# Editing a nanobody against an Imperialibacter NUDIX protein

Our target was a NUDIX domain-containing protein from Imperialibacter.

Target sequence: MKIFINDIPVSIKKLDEVQNFEQYNHIVDGKRDGIDTKKLQDDVLVINASKEDIDKLLQLMTKKKLKDLDAVTFAVSKRKATINHLKEKFNIVEAAGGVVEKGDQILLIHRLGKWDFPKGKLEKKETPEMAAVREVEEECRVKVLLGEKICATYHTYIMNEKYILKKTHWYRMDLIDDSQMTPQKEENIDELRWMEIRDVRASLYNSYRSIRHVAREFYKVKREAYNS

Starting nanobody: QVQLVETGGGSVQAGDSLTLSCAASERNDDTLWMGWYRQVPGKEREPVAALLLGGPKANYADSVEGRFTISRDNAKNTMYLRMSSLKPEDTAVYYCAALVLYGNGGSRKYWGQGTQVTVSS

Structure prediction before any mutation:
């Protein structure tokens, strides 16, 4: 599970899942140090984090733009319980989207100045699978076949003083027809582009961190499907 | 586990017709679509046609629309691809595929072993 709070990646792990402590710029011990905002820069590991420590950091991240913070990892004793605690603090909105393949190329959209993958909110009584296909076909005017699940991403924001957690279900998709392909300008999409794998990485410098994560998971799933 | 077995491939002349069959080992109510892909040596496998299993909708690649027809016999758990007006560029290995949905939002694609179609000038 990967959570993006104001586009800052937050990971929740058990301590024995944390490898290579030297990769973190700051290590904070929740039992000894508390949450010190001066240490919230670069890559941060928080060990022995309580639910209260997590809540405090989430509030700081949500209310302050911590421009120097690149990532936070919480090392906790009860990972599933901690994840459920975090989810309970937000109003859940569900969305779905896809990474569409055409041979060795994948489809990217350019929206509001950033590269992205096509996605949108679920409609009433819609499954994520149905929504993923519908949103891709609406935003890009293509026909696609649903493939394997890539991942789910969680992205937070505040709207009207409400804490929103947007869960996006991501799927691989195969292109079947792009003869009518055109961007849905009503959704602020001004360009669609088929990109080779080697060009995707460069374009995603201008994207949300959550979208870079989806791309990495896509290549992982593609590699695993090849080997099975 | 869904097992898919293709039959009906072979060698034909340009302009001829050929029908492929894909027999499924069992009916699976969680199957979202069944369809056909094809692969030319040195290229990626590409979708040709698919049938959504909850309604009459079929989708076709632009290169085969109007020439190919996908259909299903639910009683036999068998899907067909009728290929008319065949062209040399239709030469490929044709694969039957099915996407099965699992609980918790999972999905998995199943493949047949493939059947060769060769279209001579």
């Amino acid at each position: 599970m990967k959570i993006f709070i104001n586009d800052i990646p937050v990971s929740i792990k058990k301590l024995d899942e944390v490898q290579n402590f030297e990769q973190y710029n700051h290590i904070v011990d929740g039992k000894r140090d508390g949450i010190d905002t001066k240490k919230l820069q670069d890559d941060v590991l928080v060990i022995n984090a309580s639910k209260e420590d997590i809540d405090k950091l989430l509030q700081l991240m949500t209310k302050k733009k911590l421009k120097d913070l690149d990532a936070v990892t919480f090392a906790v004793s009860k990972r599933k319980a901690t994840i459920n605690h975090l989810k309970e603090k937000f109003n859940i909105v569900e969305a779905a989207g896809g990474v569409v393949e055409k041979g060795d190329q994948i489809l990217l959209i350019h929206r509001l100045g950033k590269w992205d993958f096509p996605k949108g909110k679920l409609e009433k009584k819609e499954t994520p699978e149905m929504a993923a296909v519908r949103e891709v076909e609406e935003e890009c005017r293509v026909k696609v076949l649903l493939g394997e699940k890539i991942c789910a991403t969680y992205h937070t924001y505040i709207m009207n003083e409400k804490y929103i957690l947007k869960k996006t279900h991501w799927y691989r998709m195969d292109l079947i027809d792009d003869s009518q392909m055109t961007p849905q300008k009503e959704e602020n999409i001004d360009e669609l582009r088929w990109m080779e794998i080697r060009d995707v990485r460069a374009s995603l410098y201008n994207s949300y961190r959550s979208i870079r994560h989806v791309a990495r998971e896509f290549y992982k799933v593609k590699r695993e499907a090849y080997n099975s | 586990q869904v097992q898919l077995v293709e039959t009906g491939g072979g060698s034909v002349q340009a302009g001829d017709s050929l029908t492929l069959s894909c027999a499924a080992s069992e009916r699976n109510d969680d199957t979202l679509w069944m369809g056909w892909y094809r692969q030319v040596p040195g290229k990626e496998r590409e979708p040709v046609a698919a049938l959504l299993l909850g309604g009459p909708k079929a989708n076709y690649a632009d290169s085969v629309e109007g020439r190919f027809t996908i259909s299903r016999d639910n009683a036999k758990n068998t899907m067909y691809l009728r290929m008319s007006s065949l062209k040399p560029e239709d030469t490929a290995v044709y694969y039957c595929a099915a996407l099965v949905l699992y609980g918790n939002g999972g999905s998995r694609k199943y493949w047949g072993q493939g059947t060769q179609v060769t279209v001579s000038s």

Every structure here was predicted, and every binding outcome was computed from those structures rather than measured.

## The CDR loops and the target's strands

We begin with p.Leu32Ile + p.Gly105Asp, numbering sequentially along each chain. In the starting nanobody, our first parent, CDR1's Leu32 rested against target Leu146, and the backbone of CDR3's Gly105 hydrogen-bonded to target Tyr171. Once these edits were made, the predicted interaction was severely undermined. No reliable pose emerged, so there were no contacts to tell us which edit was responsible. The parent stayed.

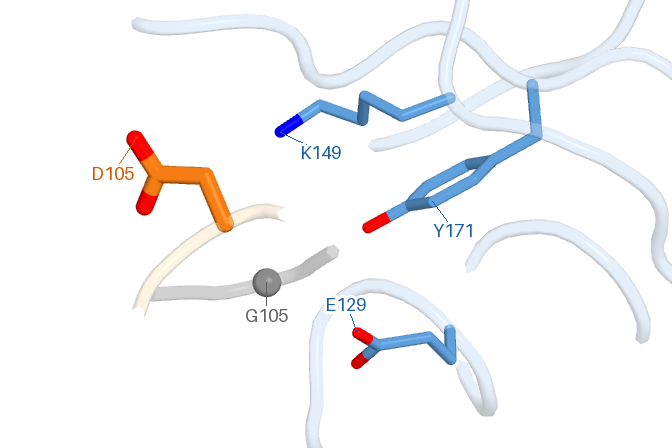
Here is p.Gly105Asp near target Glu129, Lys149 and Tyr171, with the old residue gray, the new one orange and the target's residues blue. Each close-up shows one of several predicted models, with close polar atoms joined by dashes; the text follows the consensus of the predictions, so the two can differ.

Next came p.Asn59Trp + p.Leu101Arg. Asn59, in CDR2, lay against target Ile176, and Leu101, in CDR3, against target Glu129. Owing to this pair, the modelled complex weakened, and both edits were dropped. The tryptophan still met Ile176, the arginine added a salt bridge to Glu129, and binder Leu99 and Lys109 reached target Glu148. But binder Leu32 lost target Leu146, and binder Ser107 lost its hydrogen bond to target Gly147. Perhaps those losses outweighed the gains.

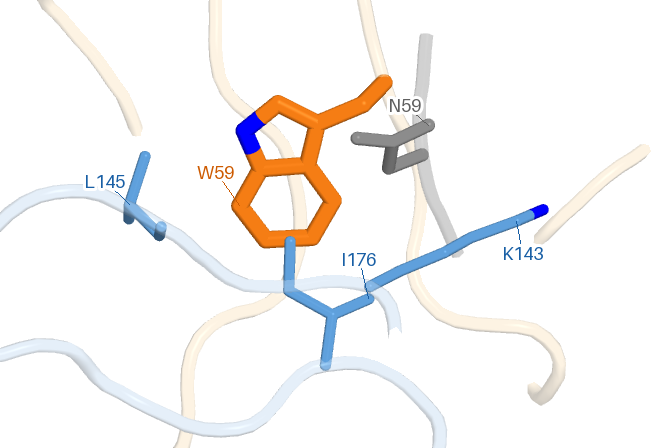
The edit p.Asn59Trp is shown with target Lys143, Leu145 and Ile176.

The variant p.Leu101Ile + p.Gly105Thr + p.Ser107Gly changed only CDR3. Leu101 had touched target Glu129, Gly105 had bonded to target Tyr171, and Ser107 had hydrogen-bonded to the backbone of target Gly147 and Lys149. With these edits introduced, predicted affinity fell, so the parent remained. All three new residues merely grazed the target, and the missing hydrogen bonds plausibly contributed.

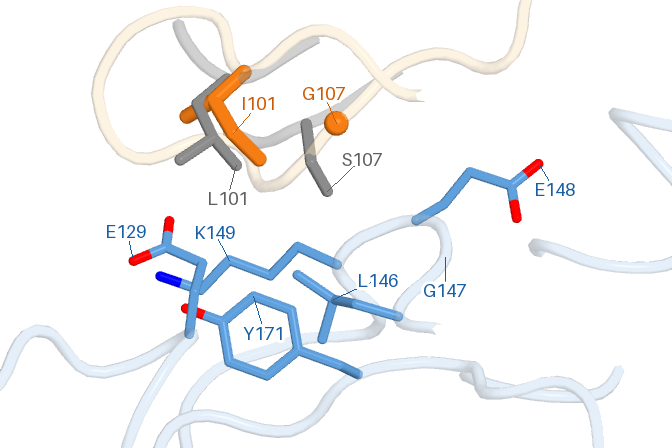
The edits p.Ser107Gly + p.Leu101Ile appear with target Glu129, Leu146 through Lys149, and Tyr171.

## Around target Glu148 and Asp174

Now consider p.Asn59Tyr + p.Lys109Arg. Asn59 sat against target Ile176, while CDR3's Lys109 formed a salt bridge with target Asp174. So, this variant versus the parent: the variant was predicted to bind tighter, and it became the new parent. Tyr59 kept the Ile176 contact. Arg109 bridged to both Asp174 and target Glu148, despite the like charge of target Arg172 nearby. Arginine's broad charged group can span two carboxylates, a likely advantage, although the tyrosine may also have helped.

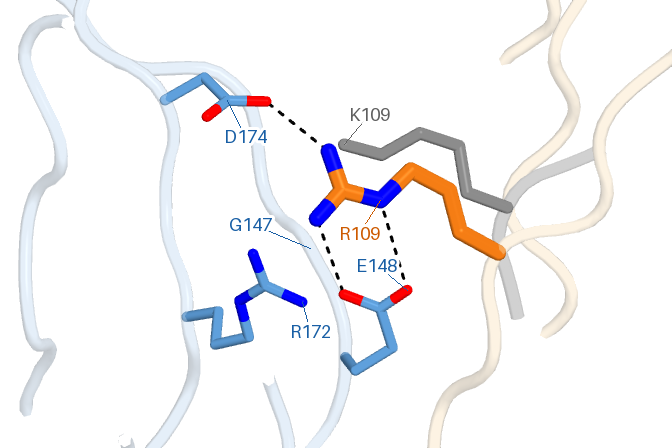
The edit p.Lys109Arg is drawn among target Gly147, Glu148, Arg172 and Asp174.

On that parent came p.Lys57Arg + p.Ser107His. CDR2's Lys57 had no lasting partner, whereas Ser107 bonded to the backbone of target Gly147 and Lys149. Checked in silico, the pair looked like a major downgrade and was set aside. The binder could not be placed with confidence, leaving the cause unexplained.

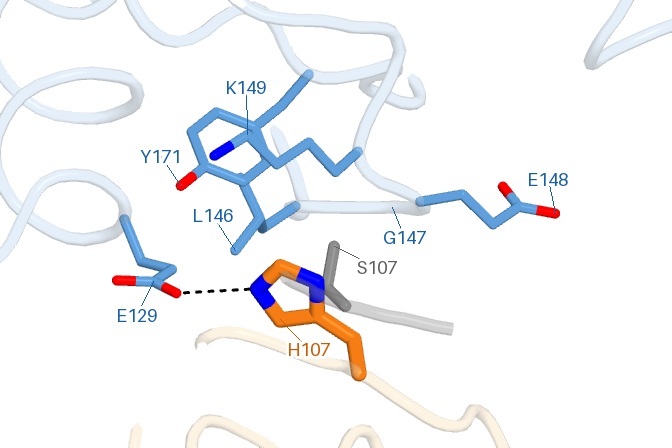
The edit p.Ser107His appears with target Glu129, Leu146 through Lys149, and Tyr171.

Then we had p.Trp33Ile + p.Arg109Thr. CDR1's Trp33 pressed against target Leu145 and hydrogen-bonded to the backbone of target Leu146; Arg109 paired with target Glu148 and Asp174. Once both were replaced, the computed interaction was badly undermined, and the parent stood. There was no dependable pose. Isoleucine lacks tryptophan's side-chain hydrogen-bond donor and threonine lacks a charge, so either loss could have mattered.

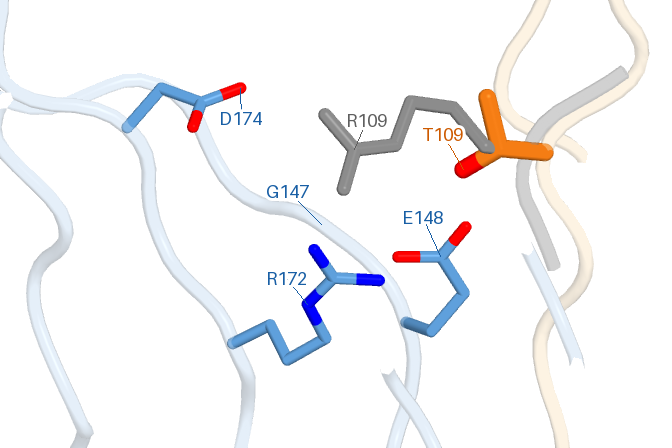
The edit p.Arg109Thr is shown with target Gly147, Glu148, Arg172 and Asp174, with the variant laid onto the parent's pose.

What about p.Leu101Gln + p.Arg109Val? Leu101 leaned on target Glu129, and Arg109 held those same salt bridges. Owing to these edits, the predicted complex weakened sharply, and neither was kept. Again no convincing pose appeared. Binder Trp33 was intact this time, which raised suspicion about the lost positive charge without clearing the glutamine.

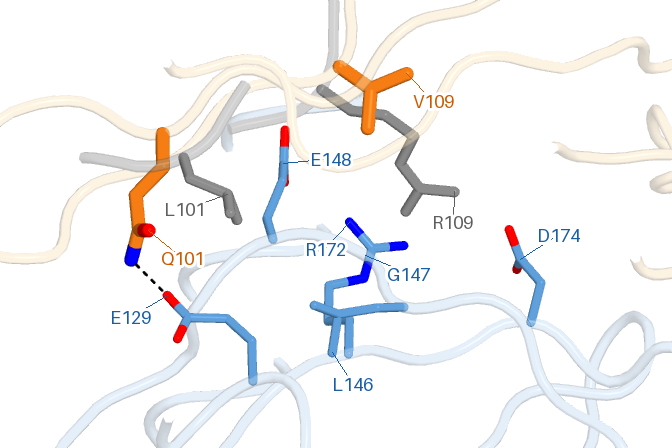
The edits p.Arg109Val + p.Leu101Gln appear with target residues including Glu129, Glu148 and Asp174.

## The target's helix and the strand around Leu146

In p.Leu101Val + p.Gly105Pro, the outgoing leucine touched Glu129 on the target's helix, and the glycine bonded to target Tyr171. With the pair introduced, predicted affinity held roughly steady, and the parent was retained. Val101 still touched Glu129. Pro105 settled against target Pro128 and His169, its backbone now bonding to target Lys149, while binder Arg109 picked up target Gly147. The new contacts may simply have offset the lost bond.

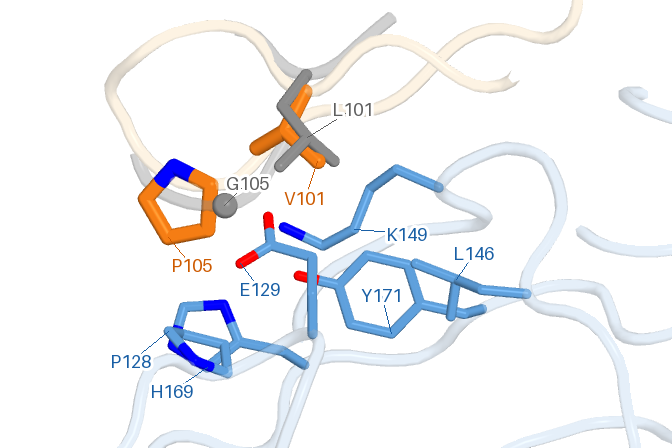
The edits p.Gly105Pro + p.Leu101Val are drawn with target Pro128, Glu129, Leu146, Lys149, His169 and Tyr171.

Next was p.Trp33Phe + p.Leu99Ile + p.Arg108Tyr. Trp33 engaged target Leu145 and the Leu146 backbone. In CDR3, Leu99 covered target Leu146 and Gly147, while Arg108 only brushed target Glu148. So, variant versus parent: the variant was expected to bind far more weakly, and was discarded. No trustworthy pose was found. Phenylalanine cannot supply tryptophan's hydrogen bond, and isoleucine branches closer to the backbone than leucine, but these remained only possible causes.

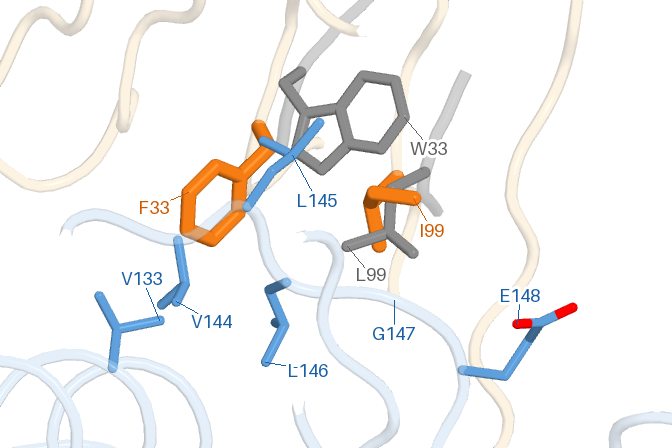
The edits p.Leu99Ile + p.Trp33Phe appear with target Val133 and Val144 through Glu148.

Take p.Gly54Trp + p.Lys57Arg + p.Leu99Phe. In CDR2, neither Gly54 nor Lys57 had a consistent contact; Leu99 lay over target Leu146 and Gly147. Checked in silico, this looked like an upgrade, and all three edits entered the parent.

Trp54 now reached Met130 and Val133 on the target's helix, Phe99 kept the leucine's partners, and Arg57 skimmed target Glu137. Binder Tyr59 also gained packing and a hydrogen bond with Glu137. In exchange, binder Leu32, Pro47 and Gly105 let go of target Leu146, Asp174 and Tyr171, respectively. Covering a hydrophobic patch with a large ring was an appealing explanation, though no edit was tested alone.

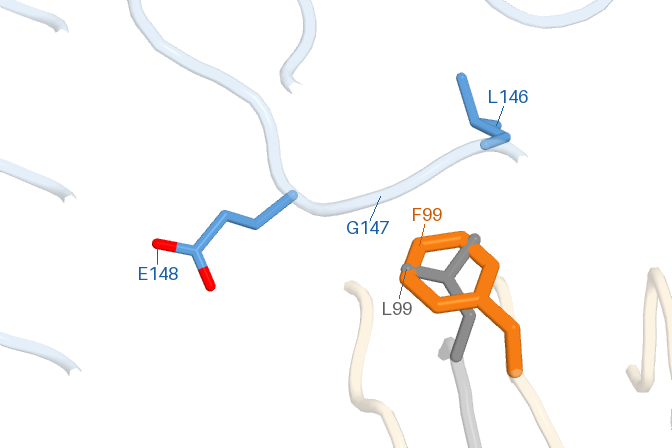
The edit p.Leu99Phe is shown beside target Leu146, Gly147 and Glu148.

That brought us to p.Leu101Lys + p.Ser107His. Leu101 still rested on target Glu129, but Ser107 by now only grazed target Glu148. Once these edits were made, the predicted interaction was strengthened, and the variant became the parent. Lys101 formed a salt bridge with Glu129, His107 hydrogen-bonded to it, and binder Leu32 packed against it too.

Giving that carboxylate polar partners probably helped. Remember, though, that arginine at 101 had made the same bridge in a losing variant, and His107 had fared badly alongside Arg57 before. The surrounding residues apparently mattered: here, for instance, the serine had no hydrogen bonds to the target left to lose.

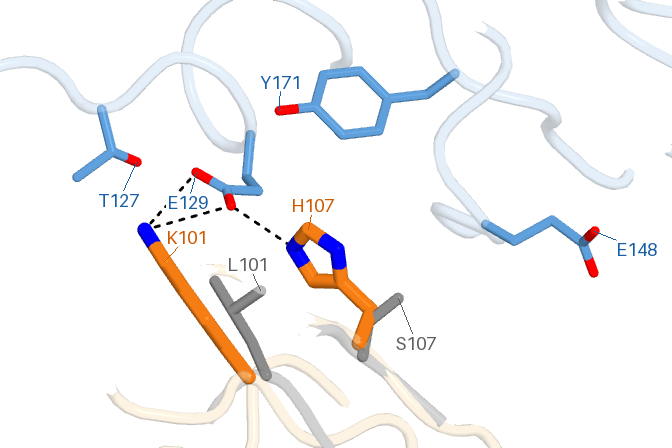
The edits p.Leu101Lys + p.Ser107His appear with target Thr127, Glu129, Glu148 and Tyr171.

## The binder's face over target Leu145 and Leu146

Then came p.Leu32Asn + p.Phe99Leu + p.Arg109Ser. Leu32 touched target Glu129, Phe99 covered target Leu146 and Gly147, and Arg109 bridged to target Asp174. Owing to these edits, the modelled complex weakened greatly, and the parent was kept. Leu99 held the same partners, but Asn32 made only glancing contact and Ser109 had no stable partner. The lost salt bridge was a likely contributor, perhaps alongside poorer packing.

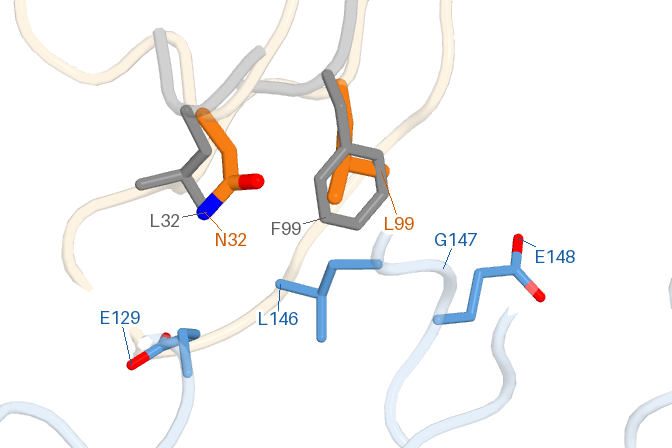
The edits p.Phe99Leu + p.Leu32Asn are drawn with target Glu129, Leu146, Gly147 and Glu148.

In p.Leu52Val + p.Phe99Ser, CDR2's Leu52 had lightly touched target Val133 and Leu145, while Phe99 had lain across target Leu146 and Gly147. With these edits introduced, predicted affinity fell steeply, and neither went forward. Val52 just brushed Leu145 and Ser99 hardly reached Leu146, although binder His107 gained target Tyr171. A small polar serine probably left the strand poorly covered, though the valine could have shared the blame.

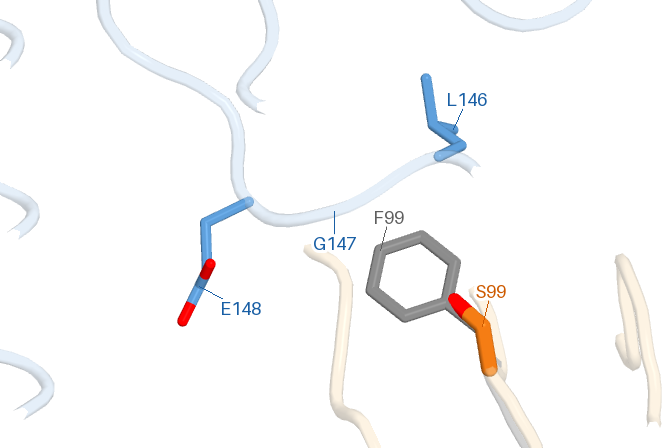
The edit p.Phe99Ser appears beside target Leu146, Gly147 and Glu148.

Now take p.Trp33Phe + p.Arg109Ser. Trp33 packed against target Leu145 and bonded to the Leu146 backbone, and Arg109 paired with target Asp174. So, against the parent, this variant was predicted to bind far more weakly, and was rejected. It yielded no credible pose. Removing a hydrogen-bond donor and a charge together may have cost two anchors.

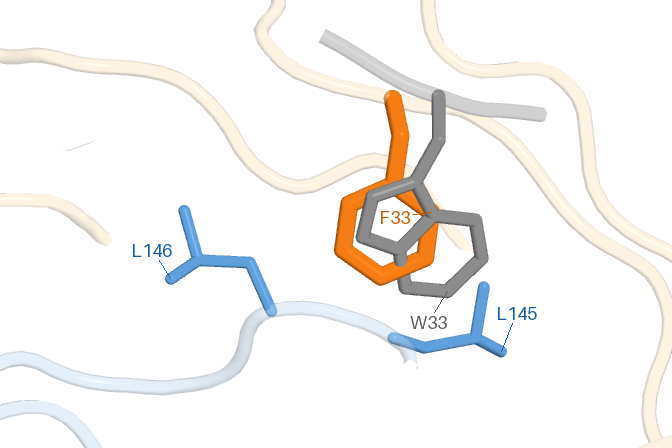
The edit p.Trp33Phe is shown with target Leu145 and Leu146.

## The interface as a whole

The best design carried p.Gly54Trp + p.Lys57Arg + p.Asn59Tyr + p.Leu99Phe + p.Leu101Lys + p.Ser107His + p.Lys109Arg. It was predicted to bind far better than the start, with a confidently modelled interface.

Final nanobody: QVQLVETGGGSVQAGDSLTLSCAASERNDDTLWMGWYRQVPGKEREPVAALLLWGPRAYYADSVEGRFTISRDNAKNTMYLRMSSLKPEDTAVYYCAAFVKYGNGGHRRYWGQGTQVTVSS

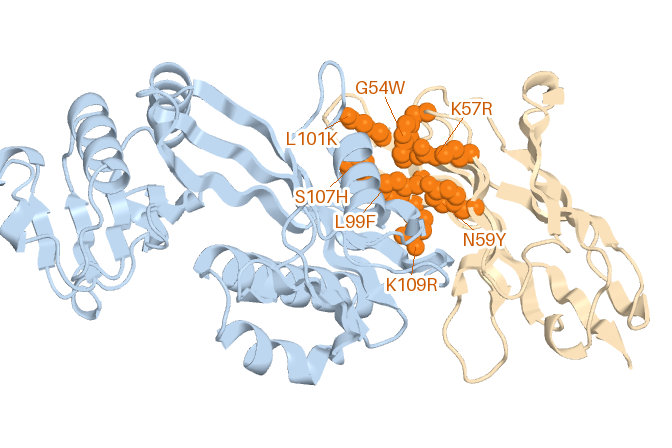
The whole final complex is shown with the target pale blue, the binder pale orange and side chains that differ from the start as orange spheres.

So what did this target want? The predictions favored hydrophobic cover for its strand from Leu145 to Gly147, supplied by a hydrogen-bonding tryptophan at binder position 33 and phenylalanine or leucine at 99. They favored designs with aromatics at 54, against target Met130 and Val133, and at 59, where tyrosine touched target Lys143 and Ile176 and bonded to Glu137. The binder's unedited Tyr37, Pro47 and Ala50 added contacts around target Leu145, Asp174 and Ile176.

Around that core, the predictions favored partners for the target's acids: binder Lys101 and His107 together for Glu129, and Arg109 for Asp174. They argued against a neutral residue at 109, replacing Trp33, or shrinking 99 to serine. Every variant with such an edit was predicted to bind far worse, although each also carried other edits, so these lessons about single positions remained inferences.